The target is a 4'-phosphopantetheinyl transferase domain-containing protein from Flavobacteriales.

Target sequence: MSTMKHHKTIGLAVRQVNLDEVGSEAIVKIVSHHYPRRDLHHLSSGKIAELYAVIQCVSDLLREDNWHLHHTQSGAPLLFENGHRSVLSISISHTIDKIEEGGIAYAAVILSREVKKIGVDIVLKADLRIKRVAHRVMRDQEIETGRLAEVWACKEAMYKALGPLLDFKKDLTVDFDSENEDLAQGSGYNWKIYREEKIVVALGPF

Starting minibinder: MIEFDVNNQDDVDRVLDIVREEFSDEDMSDDVLLAFLEVKSVSDSPVRGSKSFRSAFQVLVDEAQEILERRAE

Predicted structure:
Amino acid sequence: MSTMKHHKTIGLAVRQVNLDEVGSEAIVKIVSHHYPRRDLHHLSSGKIAELYAVIQCVSDLLREDNWHLHHTQSGAPLLFENGHRSVLSISISHTIDKIEEGGIAYAAVILSREVKKIGVDIVLKADLRIKRVAHRVMRDQEIETGRLAEVWACKEAMYKALGPLLDFKKDLTVDFDSENEDLAQGSGYNWKIYREEKIVVALGPF
Amino acid sequence: MIEFDVNNQDDVDRVLDIVREEFSDEDMSDDVLLAFLEVKSVSDSPVRGSKSFRSAFQVLVDEAQEILERRAE
């Protein structure tokens, strides 16, 4: 009897929010409901937009609205469903693309029932800041791919999933699959790359 | 001096906002920029308690305190 079935799923949601949408009392009320322990009056409109984008991602994945997010002392997100600690593992990432008179907040959220240590990262394709610091955190082979935003996103996703003792340059290596550009290998696992017009998302492990 | 608690997500987010609002990318040193990118990417994750993260956060706190002191004068 050696037949075994494994169904490992990591659900991904990606959302964006225009910063000029978050000036309303209704949006602040929604954010307060899902982040009841955050002190919103000290947060920028950009941060509120990011939190709202996260809320939309979680709503897509759960299909219900009786949930809350907190953080552990070490910073890990904690999902509560119907007043109870969820059995789902969660990873959250968000960023802002500032545009002249406003901006767009992006969020990516992953959930898994089966995989306990998961990581996601969302990065702007045009983030030139990554190039400035690439030699500090990437090996020459990774830089030579020309896919710096994807290398960075993969390393961040790996770091979130695998823990704080890993060195970005030496331990969190990224090797893109030669036949499937949406896949990378690193740290003994597979990682998926999702792309939209302005953003890339890395998630795993698979 | 204003204190920022690495274990308080609101404080982490406020430090990021202060630094982001004050500097264009070209005005940040590479050390500040790397700290900013690291803290921004992983602040909402279990690695926030790590020595690496705390060191990056302290770089940003020092910068934010200098910014706030300049704004107060």

All structures and outcomes here come from computational predictions, not from measurements.

## Trial 1: Q9I/R20E

Q9I/R20E ranks far worse than the starting design, our initial template. In the binder's first helix, Q9 originally rests against target R38 and H71, and R20 against target I96. The replacements remove a polar amide and reverse a charge, but the variant cannot be placed reliably, and this pair alone doesn't show which matters.

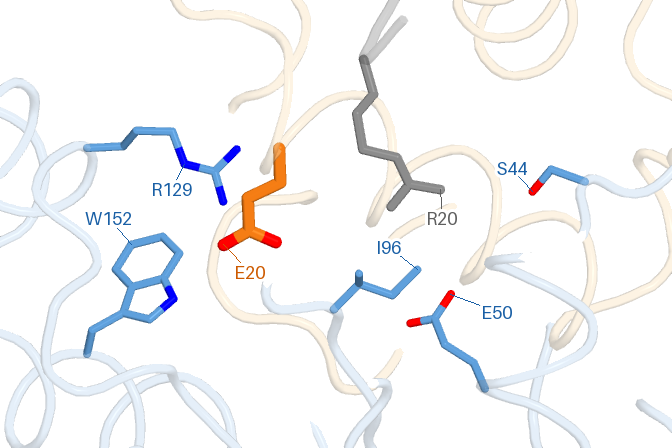
R20E overlaid on the template's pose, with the old side chain gray, the new one orange, and target residues including E50, I96 and R129 blue. In every panel, a dashed line is a polar contact in that particular model; the text counts only contacts that most of the models share.

## Trial 2: L37Q/S45T

Predicted affinity decreases with L37Q/S45T. Binder L37, in the second helix, lies against target R129 and W152, while glutamine keeps only W152. In the following loop, T45 shifts a backbone hydrogen bond from target G75 to A76. A polar amide may be a poor substitute for leucine's hydrophobic packing, though either replacement could be responsible.

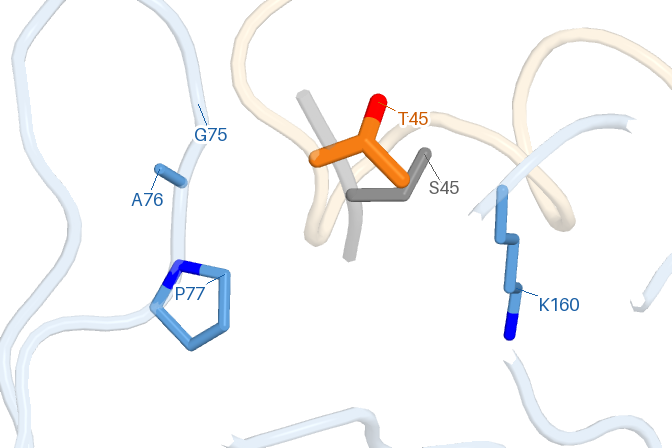
S45T with target G75, A76, P77 and K160.

## Trial 3: D25K/E26H

D25K/E26H ranks about level with the template and is not kept. Binder loop residue D25 gives up a salt bridge to target R129 and a backbone hydrogen bond to R132, which binder E26 only grazes. Neither new residue makes a lasting contact. However, binder D27 now pairs with target R132 and binder F23 meets target R129, which may compensate.

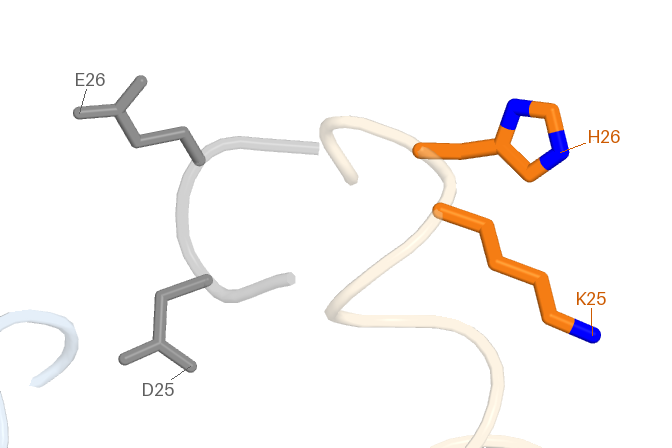
D25K/E26H, with the old binder overlaid on the new pose and no target residue near enough to draw.

## Trial 4: D30S/R48K

The D30S/R48K variant underperforms in silico. In the binder's second helix, D30 trades a salt bridge with target R132 for a serine hydrogen bond to R136. Binder K48 stays against target G75 but loses the backbone hydrogen bond to S74. Either loss could explain the drop, which comes despite a new bond from binder S41 to target D121.

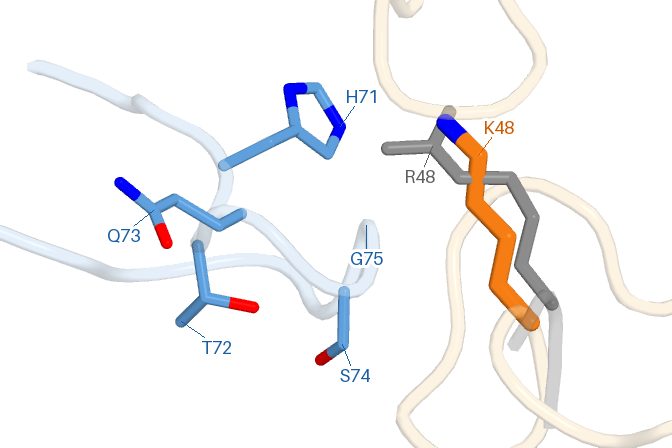
R48K beside target residues H71 through G75.

## Trial 5: E38N/S41R

E38N/S41R ranks worse. Binder S41 hydrogen-bonds to target E156 and, through its backbone, to K160. Arginine instead forms a salt bridge with E156 and reaches target Y159 and F168, while binder N38 loses the glutamate's faint contacts. Binder K40 also loses its bond to target T95, so the larger residue may be unsettling its neighbours on the second helix.

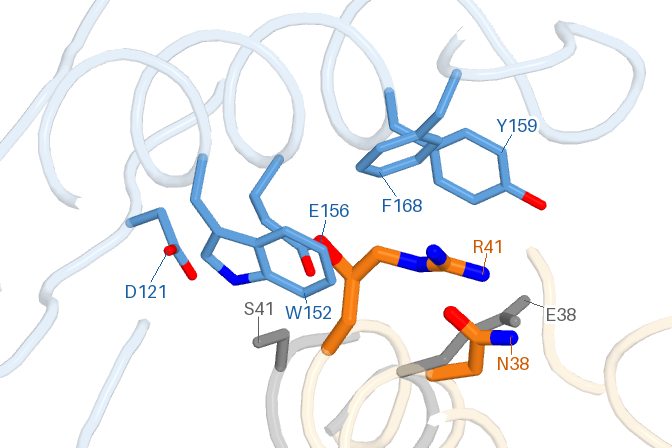
E38N/S41R among target D121, W152, E156, Y159 and F168.

## Trial 6: E26D/K40Q

With E26D/K40Q, predicted affinity decreases sharply, and no dependable binding mode emerges. Binder E26 is marginal to the template's interface, whereas K40 hydrogen-bonds to target T95. That makes the lost lysine the likelier cause, even though its charge sits near the similarly positive target R129.

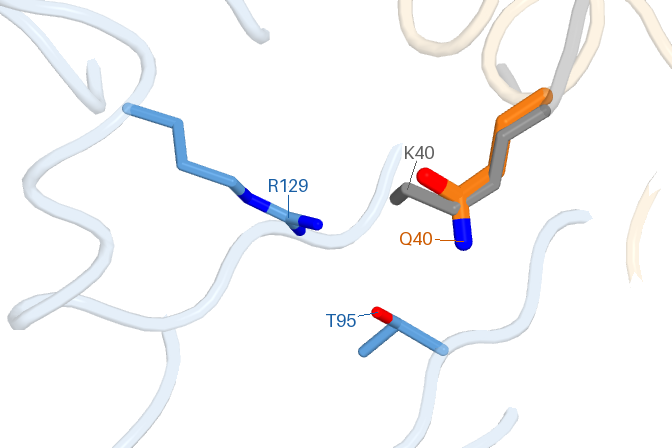
K40Q overlaid on the template's pose, near target T95 and R129.

## Trial 7: Q9I

On its own, Q9I ranks far worse. The binder's glutamine touches target R38 and H71, and the variant has no trustworthy placement to compare with that. This replacement is enough to cause a large drop in the current template, but the contacts don't reveal why.

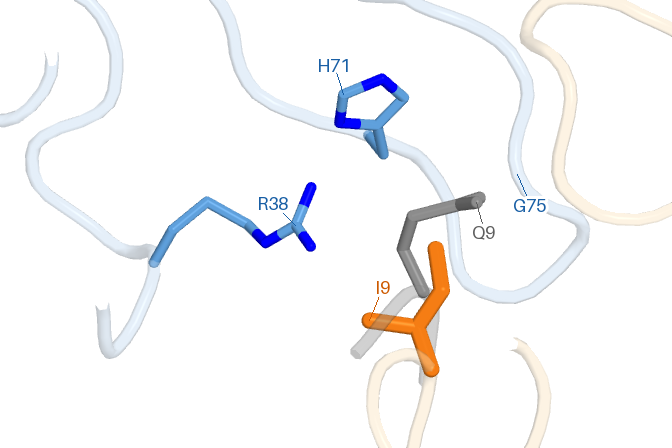
Q9I with target R38, H71 and G75.

## Trial 8: P46F

P46F leaves predicted affinity essentially unchanged, so the template stays. The binder's loop proline sits against target A76, while phenylalanine reaches K160, A161, G163 and P164 instead. There appears to be room for an aromatic ring, but no net benefit from swapping one patch for the other.

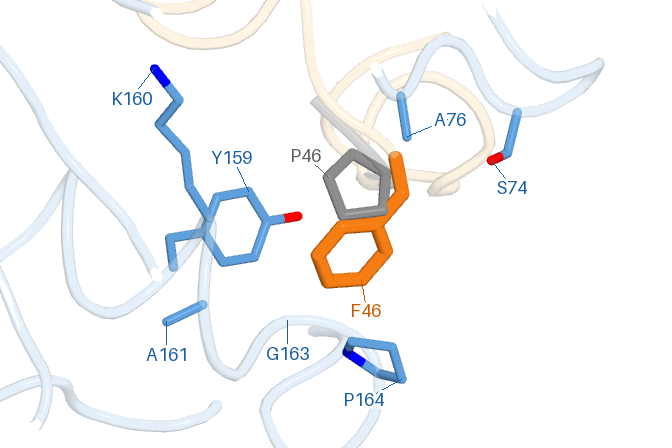
P46F with target residues including A76, K160, A161, G163 and P164.

## Trial 9: L33I/K40R

L33I/K40R outperforms the starting design in silico and becomes the template. Binder I33 touches target R129, R132 and V133, just as leucine does. Binder R40 keeps the hydrogen bond to target T95 and adds a salt bridge to D127, while binder F23 and L37 gain packing against target R129 and I130, respectively. Arginine's broad guanidinium group can serve several partners at once, a plausible source of the gain, though neither replacement is tested alone.

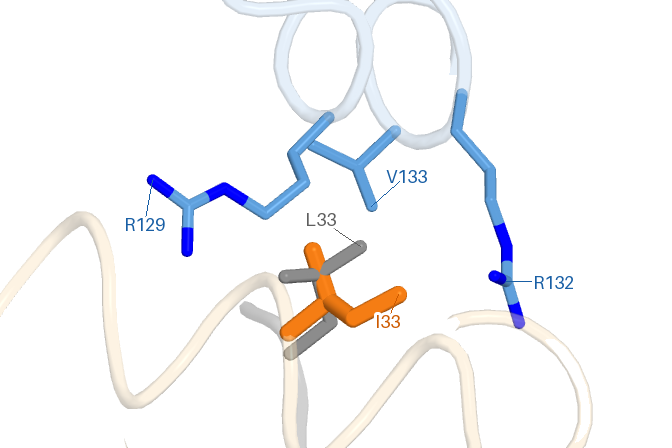
L33I against target R129, R132 and V133.

## Trial 10: F36L/R40S

F36L/R40S ranks far worse than the new template, with no reliable docking position. Binder F36 only brushes target R129 beforehand, whereas R40 engages target T95 and D127. Serine is short and uncharged, so together with the K40Q variant this suggests that position 40 needs a long, positive side chain. Both trials do include another replacement.

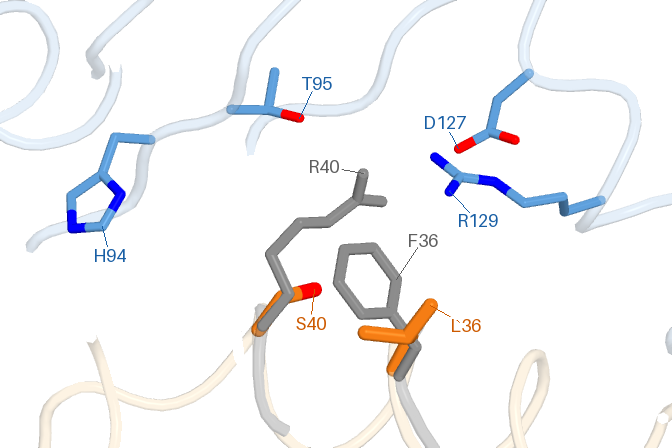
F36L/R40S overlaid on the template's pose, with target H94, T95, D127 and R129.

## Trial 11: Q9I/V47F

A large decrease in predicted affinity follows Q9I/V47F. In the template, binder Q9 contacts target R38, and the loop's V47 nestles against target Y159, G163 and P164. The variant's position is too uncertain to assign contacts. Since Q9I alone causes a large drop in the starting design, phenylalanine cannot be singled out.

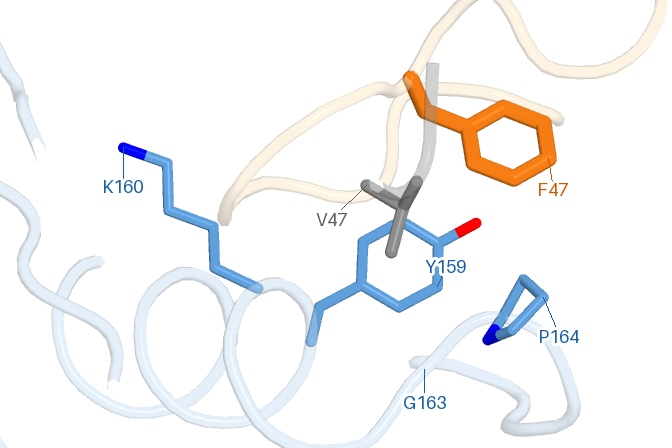
V47F overlaid on the template's pose, with target Y159, K160, G163 and P164.

## Trial 12: D13G/R48L

D13G/R48L underperforms badly in silico and yields no convincing complex. Binder D13 normally forms salt bridges with target R38 and K47, while binder R48 lies along target S74 and G75. Glycine removes the acid and tends to destabilize helices, a reasonable explanation, although leucine in the loop may contribute too.

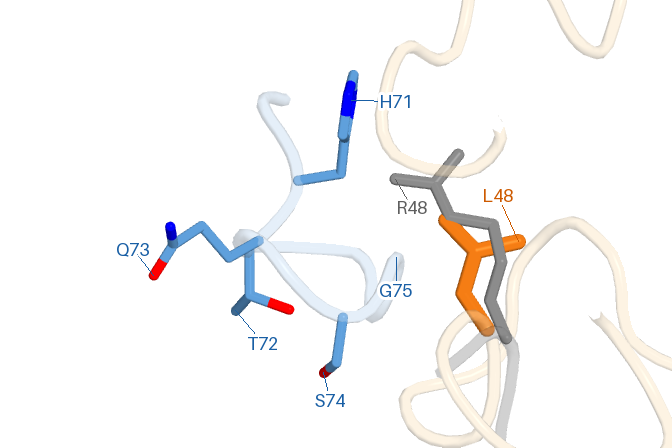
R48L overlaid on the template's pose, beside target H71 through G75.

## Trial 13: V47R

V47R ranks about the same and is not carried forward. The binder's arginine retains valine's contacts with target Y159, G163 and P164 and adds hydrogen bonds to the nearby target backbone. Binder S52 gains a bond to target Y159, while binder S50 leaves target P164. The cost of ordering and desolvating arginine may cancel what the new bonds provide.

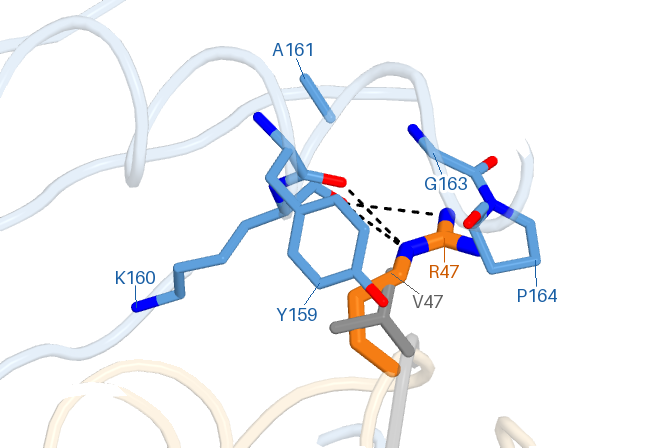
V47R with target Y159, K160, A161, G163 and P164.

## Trial 14: D10Y/S45Y

For D10Y/S45Y, predicted affinity decreases steeply. Binder D10 supplies a salt bridge to target R38, and binder S45 lies close enough to target G75 and A76 for backbone hydrogen bonds. Tyrosine removes the charge at one site and may crowd the other, but there is no reliable model of the new complex to confirm this.

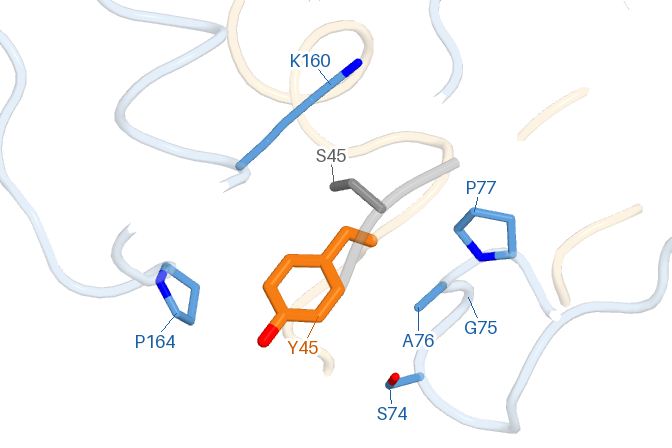
S45Y with target S74 through P77, K160 and P164.

## Trial 15: L37M

L37M ranks worse. Both binder side chains touch target R129, I130 and W152, so the contacts don't explain the difference. Considering the L37Q variant as well, the site may prefer leucine's branched shape to a more flexible chain, even a hydrophobic one.

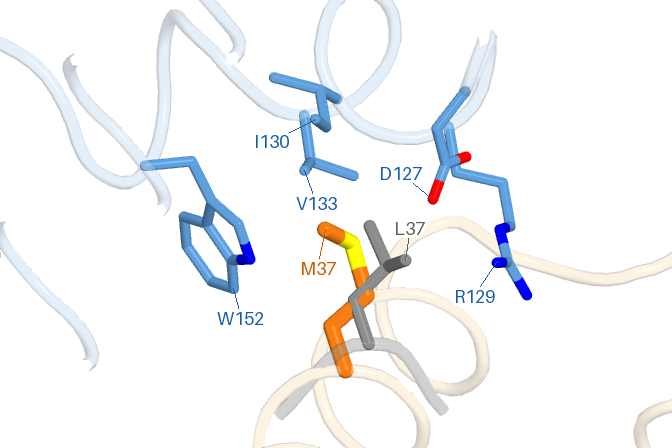
L37M among target D127, R129, I130, V133 and W152.

## Trial 16: Q9I/P46S

Predicted affinity increases with Q9I/P46S, and both replacements enter the template. Binder I9 touches target R38 and H71, where this template's glutamine reaches only R38, and binder D10 regains packing against target R38 and D39. Binder S46 merely skims target S74 through A76, in place of proline's firmer contact with A76.

Every earlier variant with Q9I ranks far worse, so its effect seems to depend on the surrounding sequence. Removing proline may relax the loop enough to accommodate it, but the contacts don't establish that.

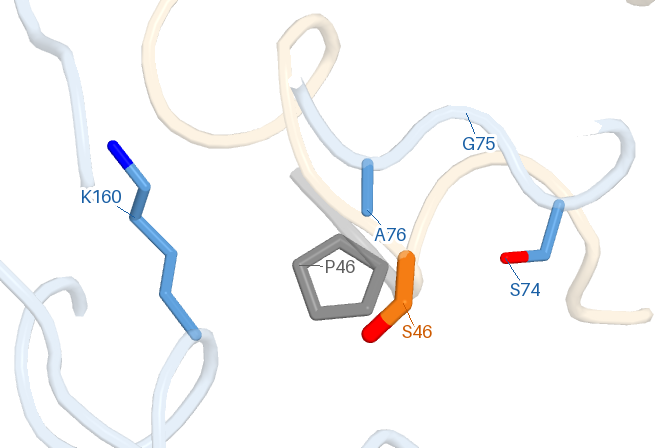
P46S with target S74, G75, A76 and K160.

## Trial 17: E38M

E38M outperforms the template in silico and is kept. The binder's glutamate contacts only target W152, whereas methionine reaches W152, Y159 and F168. Here the gain belongs to a single replacement. A pliable, nonpolar side chain probably suits this aromatic patch better than a carboxylate, especially with the acidic target E156 nearby.

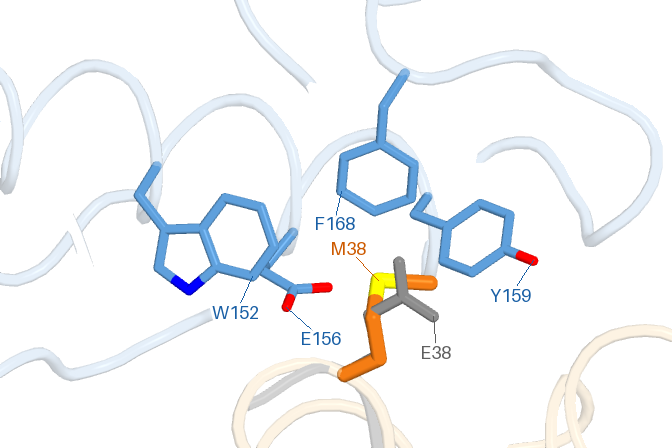
E38M among target W152, E156, Y159 and F168.

## What the predictions favor

The best design carries Q9I/L33I/E38M/K40R/P46S, ranks far better than the start, and has a confidently predicted interface.

Final sequence: MIEFDVNNIDDVDRVLDIVREEFSDEDMSDDVILAFLMVRSVSDSSVRGSKSFRSAFQVLVDEAQEILERRAE

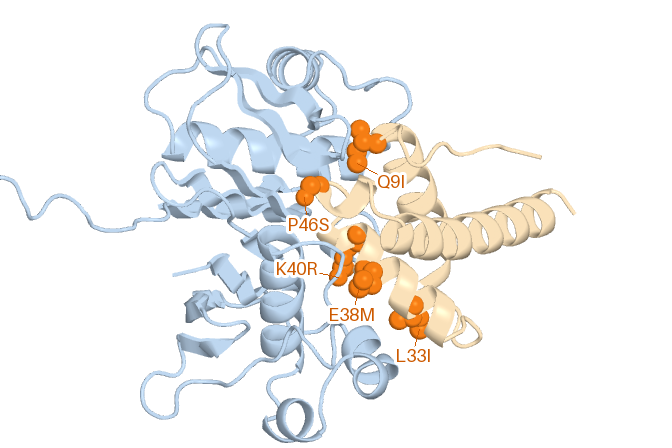
The final complex, with the target pale blue, the binder pale orange, and side chains that differ from the start as orange spheres.

The predictions favor a hydrophobic face on the binder's second helix. Binder I33 and L34 cover target V133 and its neighbours, leucine at 37 meets target I130 and W152, and methionine at 38 reaches the aromatic patch. Beside that face, they favor arginine at binder 40 for target T95 and D127, and a small serine at 41 for target D121 and E156.

Around this core, acids match the target's basic residues: binder D10 and D13 pair with target R38, D13 also with target K47, and binder D30 and D31 with target R132 and R136. In the loop after the second helix, the favored design keeps a small residue at 45 and backbone hydrogen bonds to target S74 and G75. Binder positions 25, 26 and 46 are more forgiving, and 47 accepts arginine as well as valine.

The predictions argue against methionine at binder 37. On the less certain evidence of paired replacements, they also discourage a polar residue at 37, a neutral one at 40, added bulk at 41 or 45, and removing the acids at 10, 13 or 30. Isoleucine at 9 is favored only alongside P46S in designs carrying L33I/K40R, so it should not be assumed to help elsewhere.